Mutational analysis of an antibody Fv modelled against a Desulfobacterales antibiotic biosynthesis monooxygenase

Target monooxygenase (possibly one domain of the protein): MVGLELRILLEKEKRKEFLQAFDLLSKPQDKNDACVQKTLYENVGEDGRFIWVERWKDLKALKNYLISDHYRSLLGVIEVLGELEDMQLVEFKASFDH

Starting Fv: VH: QVQLQQSDAELVKPGASVKISCKASGYTVTNYEIHWVKQKPEQGLEWIGYIDFFLIVTKYNEKFKGKATLTADKSSSTAYMQLNSLTSEDSAVYFCKMHPPHYWGQGTTLTVSS VL: DIVMTQSQKFMSTSLGNRVSVTCKASQNVGLLVAWFQQKPGQSPKTLIYSASKRFSGVPDRFTGSGSGTDFTLTINNVQSEDLAEYFCQQDFTTTETFGGGTKLEIK

Here is the predicted structure of the unmutated complex.
């Protein structure tokens, strides 16, 4: 399982529109959606800073997503409402116990 | 200031291959796409495809599948486009374009002549 | 694919005038339209992105407007250096598509 982390800085007074966009874009696309979870974190100490997190089944599914119109919509929301500051791949380690 | 520096003009024979480079400099964000665009003389702009610098994924215009191959070297911030089996229809100026934001390279003129 | 249509291929104006270049998308693209200027023999340069956001270093006399399917680039107080071709482009989908261009002539 892999994670995609986007660090986003919003333009002034765009919070409501951004939260509405997150709700819209976090809905499942089909019955066999390879995206396991989408989560939005707001920085409590810095207005307008967010972390958009997506969890995907595997790297292949994430790579297919990065060339999709759905991901293009996410980039579009960020460009209209703010800017993308950083983008990171997060990997999950296998458990050794059990 | 961001700059996209493309490789020099090429004069090649039909059936050959050519590799055009696009080097990004002056940019501190490493998560961007390089798009490639074709422009024939006195004609509009035609999108070829892109490569991202995050996971090195590619997307092609169906018209250019098999003609163009996009690669990148993340360590040198350089994208490449190889054009295969060249014909006179491939003679054009080829631009690279970053996104985000929209920055353009200076263009690389390709002339395919027998 | 989304077709971007610039219905005026050529436009002519005088110095100091106001001109509007239009672009129509074949489907709703939201605000995801950019405008580029290409002077003869040069590469394109970005003027506007996200329909109305001015790119860094672009004079205030260039403005963009519109949403959905209808987009406009407005050039106020036209200068001699504005002799160029103007292209719209959508990036709502992974396949970027360009308008056919509008050549601005200055008499």
């Amino acid at each position: 399982m892999v994670g995609l982390e986007l660090r986003i800085l919003l333009e002034k007074e765009k919070r409501k529109e951004f939260l509405q966009a997150f709700d819209l874009l976090s809905k499942p696309q089909d019955k066999n959606d390879a995206c396991v979870q989408k989560t939005l974190y707001e920085n409590v100490g810095e207005d307008g800073r967010f972390i958009w997190v997506e969890r995907w089944k595997d790297l292949k599914a994430l790579k297919n997503y990065l060339i999709s119109d759905h991901y293009r919509s996410l980039l579009g929301v960020i460009e209209v409402l703010g800017e993308l500051e950083d983008m990171q791949l997060v990997e999950f380690k296998a458990s050794f116990d059990h | 200031q961001v700059q996209l520096q493309q490789s020099d003009a090429e004069l090649v024979k039909p059936g050959a291959s050519v590799k055009i480079s696009c080097k990004a400099s002056g940019y501190t964000v490493t998560n961007y796409e390089i798009h490639w665009v074709k422009q024939k003389p006195e004609q509009g702009l035609e999108w070829i495809g892109y490569i991202d610098f995050f996971l090195i994924v590619t997307k092609y215009n169906e018209k250019f599948k098999g003609k163009a191959t996009l690669t990148a070297d993340k360590s040198s911030s350089t994208a490449y486009m190889q054009l295969n089996s060249l014909t006179s229809e491939d003679s054009a100026v080829y631009f690279c374009k970053m996104h985000p934001p929209h920055y353009w390279g200076q263009g690389t003129t390709l002339t395919v002549s027998s | 694919d989304i077709v971007m249509t610039q219905s005026q291929k050529f436009m002519s104006t005088s110095l100091g005038n106001r001109v509007s270049v239009t672009c129509k998308a074949s489907q709703n693209v939201g605000l995801l339209v950019a405008w580029f200027q290409q002077k003869p023999g040069q590469s394109p340069k970005t003027l506007i992105y996200s329909a109305s956001k001015r790119f860094s270093g672009v004079p205030d006399r260039f403005t963009g407007s519109g949403s959905g399917t209808d987009f406009t680039l407005t050039i106020n107080n036209v200068q001699s250096e504005d002799l160029a071709e103007y292209f719209c482009q959508q990036d709502f989908t992974t396949t970027e598509t360009f308008g056919g261009g509008t050549k601005l002539e200055i008499k």

The site spans helical residues from L59 to L81, strand residues L4 and L84–L89, and nearby loops. Binder residues carry HC (heavy chain) or LC (light chain), unprefixed residues are the target's, and numbering is sequential along each chain. Initially, CDR-H2 covers a hydrophobic patch around L66, HC E33 forms a salt bridge with R72, and the light chain meets D69, E79 and V80.

All structures and binding outcomes are computed predictions, and none comes from an assay. Each mutant is compared with the template, the best design so far.

1. HC F54L + LC F92R scores above the starting Fv and becomes the template. The smaller CDR-H2 leucine keeps L66, Q88 and L89 but gives up L4 and M87. In CDR-L3, a phenylalanine that only grazed R72 becomes an arginine hydrogen-bonded to S73, plausibly a better match for this polar surface. HC Y50 also trades its R72 hydrogen bond for contact with I67. Neither mutation can be credited alone.

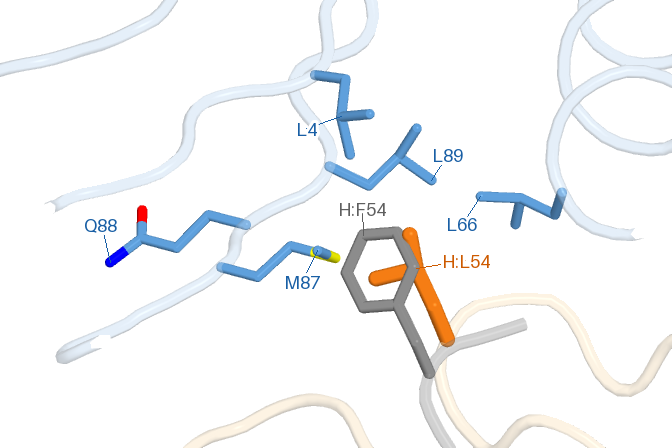
HC F54L, with the old side chain gray, the new one orange, and target L4, L66 and M87–L89 blue. These views use one predicted model apiece and draw its polar contacts as dashes; some don't hold up in repeat predictions, and the text doesn't count them.

2. LC L32P + LC T93V is predicted to diminish binding sharply. The original side chains rest against G76 and D69, respectively, and the mutant cannot be placed reliably. Proline may distort CDR-L1, or valine may suit the acidic D69 poorly.

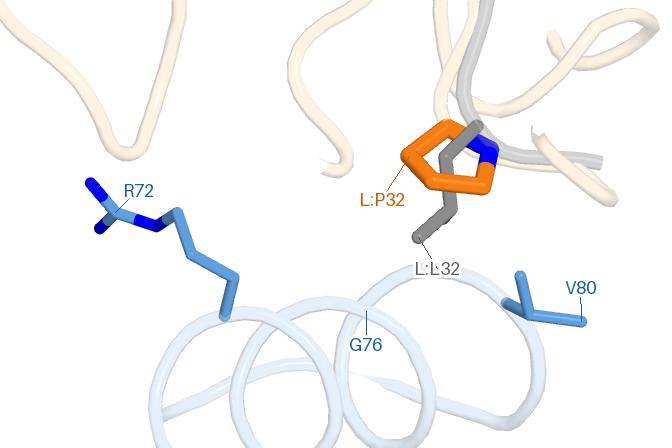
LC L32P overlaid on the template pose, near target R72, G76 and V80.

3. HC N31G + LC T94I scores far below the template, with no dependable binding mode. HC N31 lay against M87, while LC T94 contacted I67, S68 and R72 and bonded to D69 through its backbone. Removing one polar side chain and making the other bulky and nonpolar could each be costly.

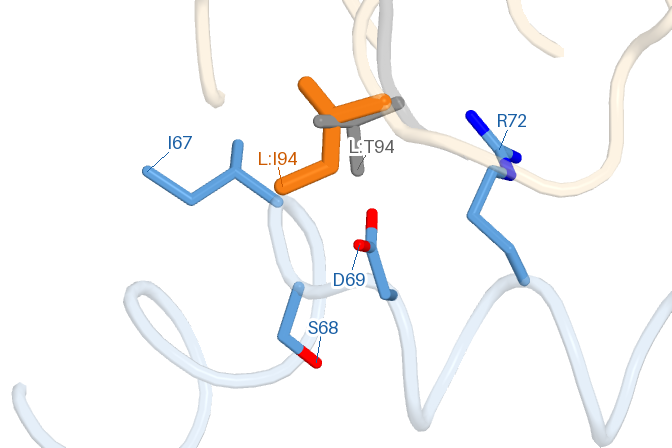
LC T94I overlaid on the template pose, near target I67–D69 and R72.

4. HC L55E + HC P100D is predicted to be severely damaging, and its placement is uncertain. HC L55 sat among L59, L62, K63 and L66, a largely nonpolar setting that probably disfavors a carboxylate. HC P100 only brushed E79 and L84, but aspartate there might repel E79.

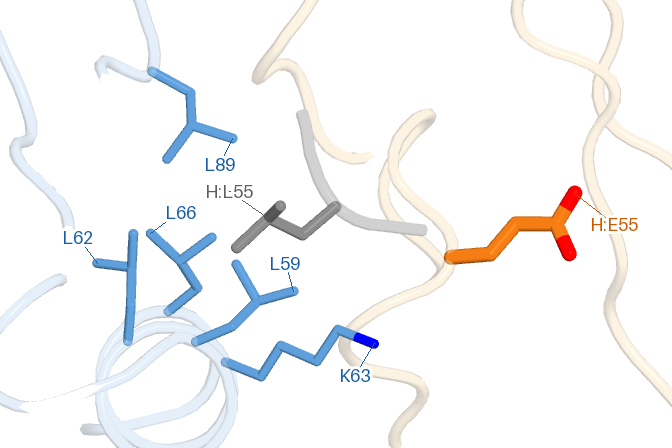
HC L55E overlaid on the template pose, near target L59, L62, K63 and L66.

5. HC V29F scores below the template. The larger CDR-H1 side chain turns marginal contact with L84, E85 and D86 into real packing, while HC Y50 loses I67. Added bulk against this acidic stretch may not repay the disturbance elsewhere.

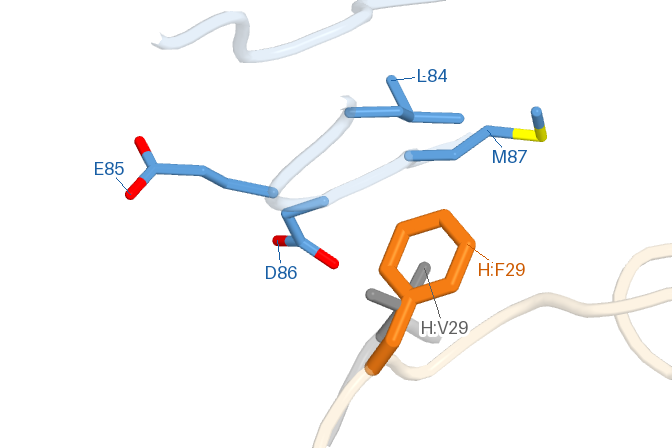
HC V29F beside target L84–M87.

6. HC L55P + LC K53R is predicted to diminish binding greatly, and yields no trustworthy complex. Proline removes the leucine from the hydrophobic patch and may bend CDR-H2. Arginine keeps the charge of LC K53, but perhaps not its bonds to E11 and the backbone of E79 and V80.

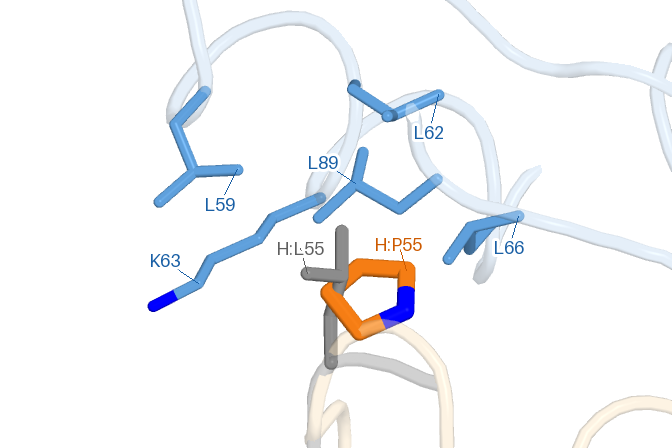
HC L55P overlaid on the template pose, near target L59, L62, K63 and L66.

7. LC K53S scores far below the template. The CDR-L2 lysine formed a salt bridge with E11 and hydrogen bonds to the E79 and V80 backbone, near the end of a helix. With serine the Fv docks differently, leaving that residue in faint contact with K63. The lysine may help orient this particular template.

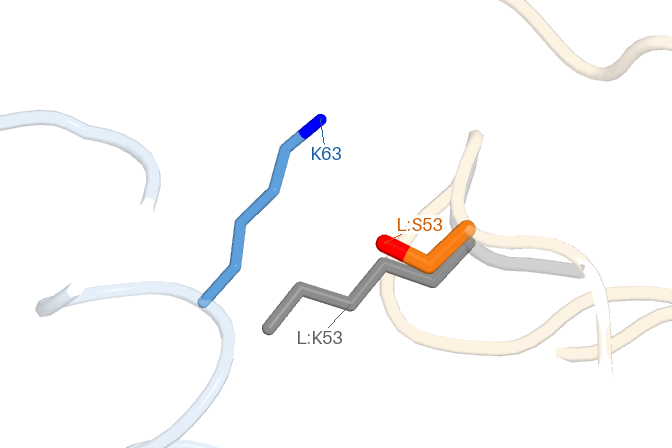
LC K53S near target K63, with the old binder overlaid on the new pose.

8. HC L55N is predicted to be highly damaging, leaving the pose unresolved. Asparagine is close to leucine in size but polar, so this single mutation suggests that the patch formed by L59, L62, K63 and L66 needs a hydrophobic partner.

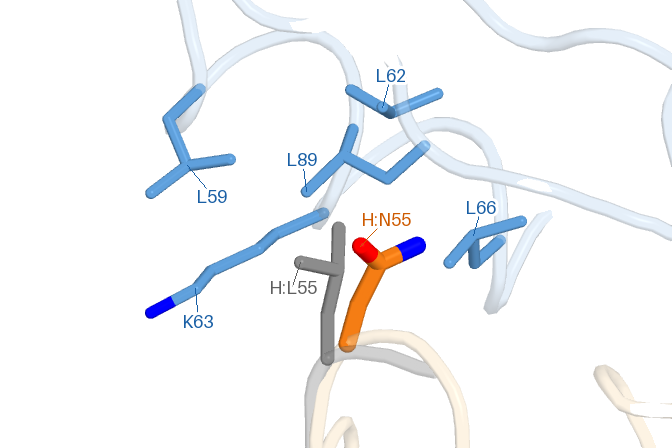
HC L55N overlaid on the template pose, near target L59, L62, K63 and L66.

9. HC L55F + LC L31F scores far below the template. HC F55 reaches L66 and L89 but loses L59, L62 and K63, and LC F31 retains little of the leucine's contact with V80. Shape appears to matter as well as hydrophobicity, although the two effects are not separated.

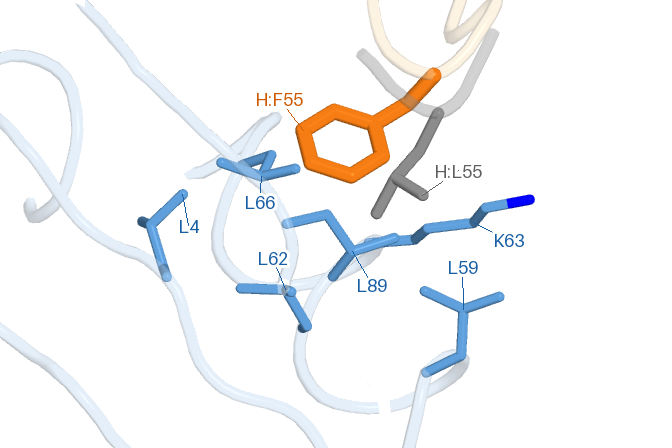
HC L55F beside target L59, L62, K63, L66 and L89.

10. HC Y50R is predicted to boost binding and is carried forward in the template. The CDR-H2 arginine keeps contact with I67, loses the tyrosine's hydrogen bond to the L66 backbone, and lies near the like-charged R72. These local changes do not explain the gain. It may arise elsewhere: HC P100 now meets E79, and LC T94 exchanges contacts with S68 and R72 for a hydrogen bond to the I67 backbone.

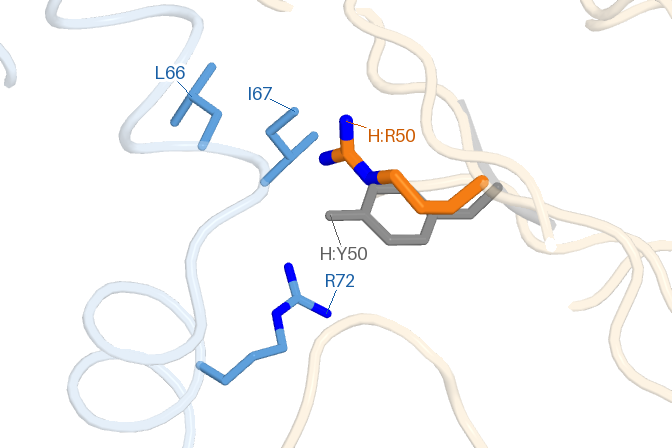
HC Y50R beside target L66, I67 and R72.

11. HC N31M + LC D91M scores level with the new template and is not kept. HC M31 replaces hydrogen bonds to the E85 and M87 backbone with packing along L84–D86. LC M91 removes a negative charge near E79, which gains a hydrogen bond from HC H102. Gains and losses may cancel.

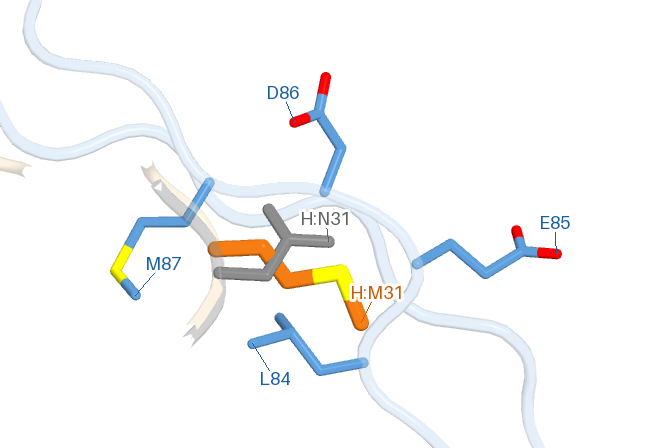
HC N31M beside target L84–M87.

12. LC T94S is predicted to be tolerated, without displacing the template. Serine preserves the hydrogen bond to the I67 backbone, shifts its packing from I67 to S68, and adds hydrogen bonds to D69. Either small hydroxyl side chain seems adequate.

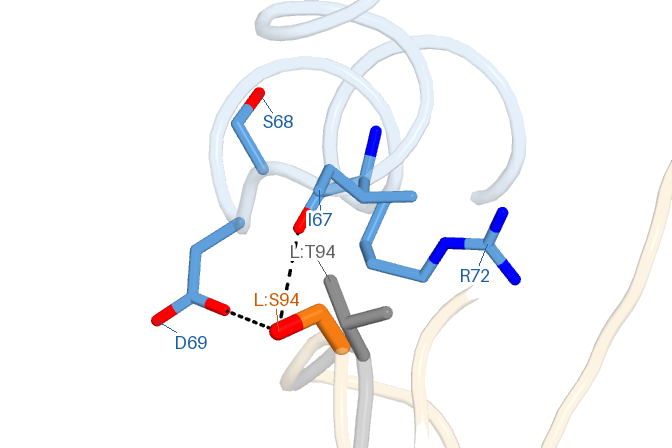
LC T94S beside target I67–D69 and R72.

13. HC T58A leaves predicted binding about the same, and the template stands. This CDR-H2 threonine only skims I67, and alanine makes no consistent contact, as expected of a peripheral position.

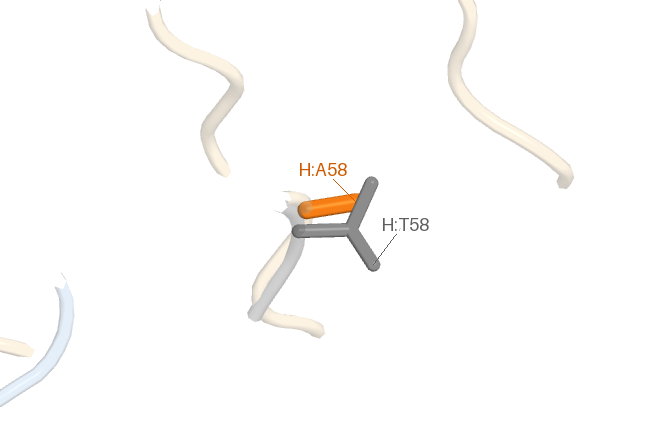
HC T58A, with no target residue close enough to draw.

14. HC P100S + LC S50T is predicted to be neutral and is not adopted. HC S100 still meets E79, and LC T50 contacts E79 as well as V80. The hydrogen bond to E79 passes from HC H99 to HC H102, apparently an even exchange.

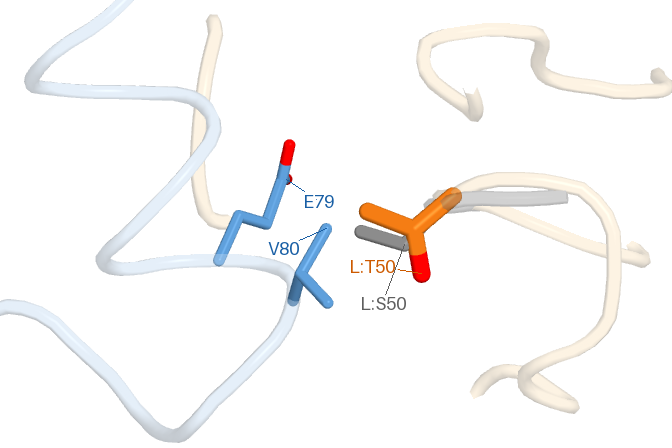
LC S50T beside target E79 and V80.

15. HC P101R scores on a par with the template, which is retained. Neither side chain at this CDR-H3 position engages E79 appreciably. Elsewhere, HC H35 gains a hydrogen bond to R72 and HC R50 no longer crowds that charge, perhaps offsetting the lost bond from HC H99 to E79.

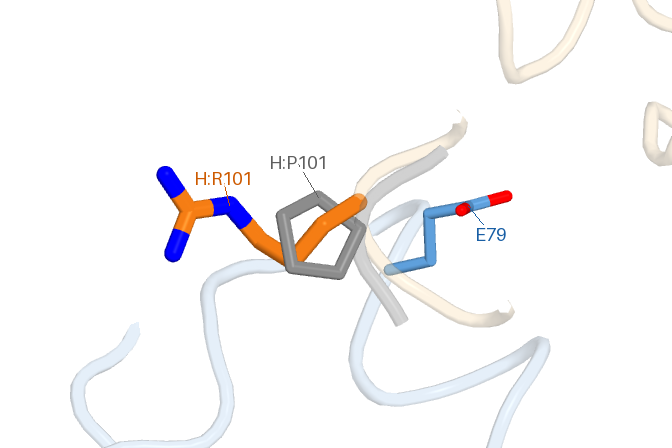
HC P101R beside target E79.

16. HC K59V + LC D91F is predicted to be tolerated but no better, and is not kept. Valine contacts I67 as the lysine did, while phenylalanine replaces a like-charge approach to E79 with packing. As with LC D91M, removing that charge within a double mutant brings no net benefit.

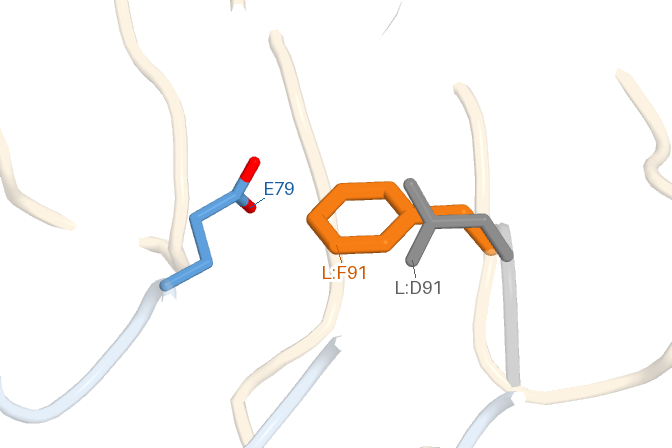
LC D91F beside target E79.

17. HC R50A + HC L55F is predicted to be strongly damaging, with no reliable docking. Alanine shortens a side chain that contacted I67, and phenylalanine replaces the leucine fitted among L59, L62, K63, L66 and L89. Both mutants containing HC L55F fare badly, which implicates it without isolating it.

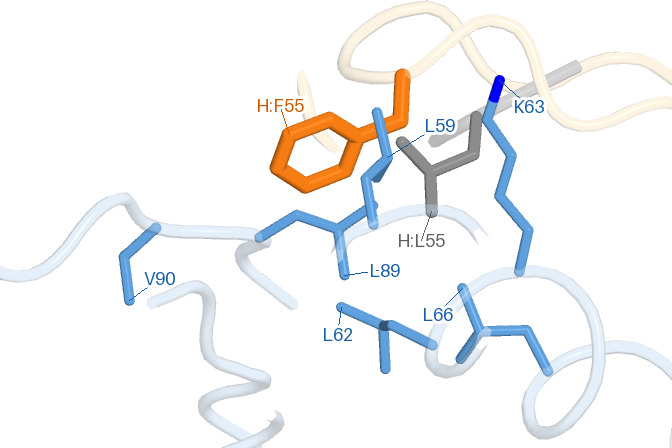
HC L55F overlaid on the template pose, near target L59, L62, K63, L66 and L89.

18. LC K53G scores about the same as the template and does not replace it. Glycine forfeits the bonds to E11, E79 and V80, and LC L31 and LC S50 also lose V80. Meanwhile, HC H99 and HC P100 gain L75. Given the large penalty for LC K53S, the template carrying HC R50 may depend less on this lysine, but the substitutions also differ and the contacts do not settle the matter.

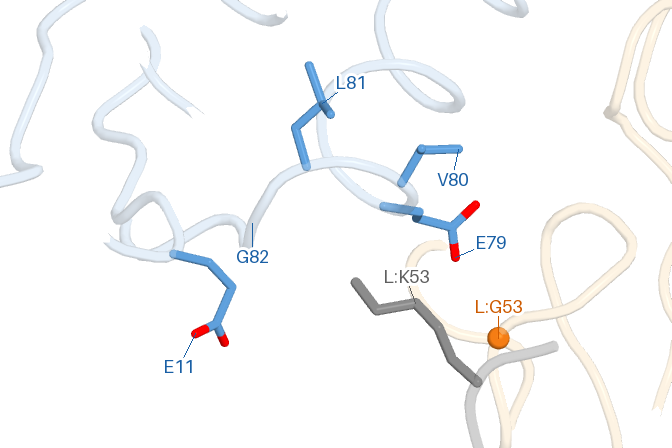
LC K53G beside target E11 and E79–G82.

The best design overall is mutant 10, HC Y50R + HC F54L + LC F92R, which scores above the starting Fv and has a confidently predicted interface.

Final Fv: VH: QVQLQQSDAELVKPGASVKISCKASGYTVTNYEIHWVKQKPEQGLEWIGRIDFLLIVTKYNEKFKGKATLTADKSSSTAYMQLNSLTSEDSAVYFCKMHPPHYWGQGTTLTVSS VL: DIVMTQSQKFMSTSLGNRVSVTCKASQNVGLLVAWFQQKPGQSPKTLIYSASKRFSGVPDRFTGSGSGTDFTLTINNVQSEDLAEYFCQQDRTTTETFGGGTKLEIK

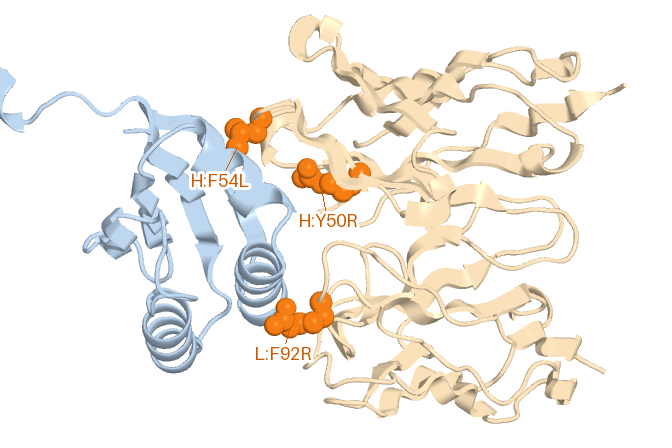
The final complex, with the target pale blue, the binder pale orange, and side chains that differ from the start as orange spheres.

The predictions favor an aliphatic CDR-H2 surface on the target's hydrophobic patch: above all leucine at HC 55 against L59, L62 and L66, flanked by HC L54 near L89 and HC V57 on I67. Polar contacts surround it, with HC N31 bonding to the strand backbone, HC E33 pairing with R72, LC R92 reaching the D69 backbone, and threonine or serine at LC 94 bonding to the I67 backbone. Arginine is favored over tyrosine at HC 50, and lysine is the safer choice at LC 53, although glycine is tolerated in the final template. The models argue against polar residues at HC 55 and phenylalanine at HC 29. On the weaker evidence of double mutants, they also disfavor charge, proline or an aromatic ring at HC 55, proline at LC 32 and isoleucine at LC 94.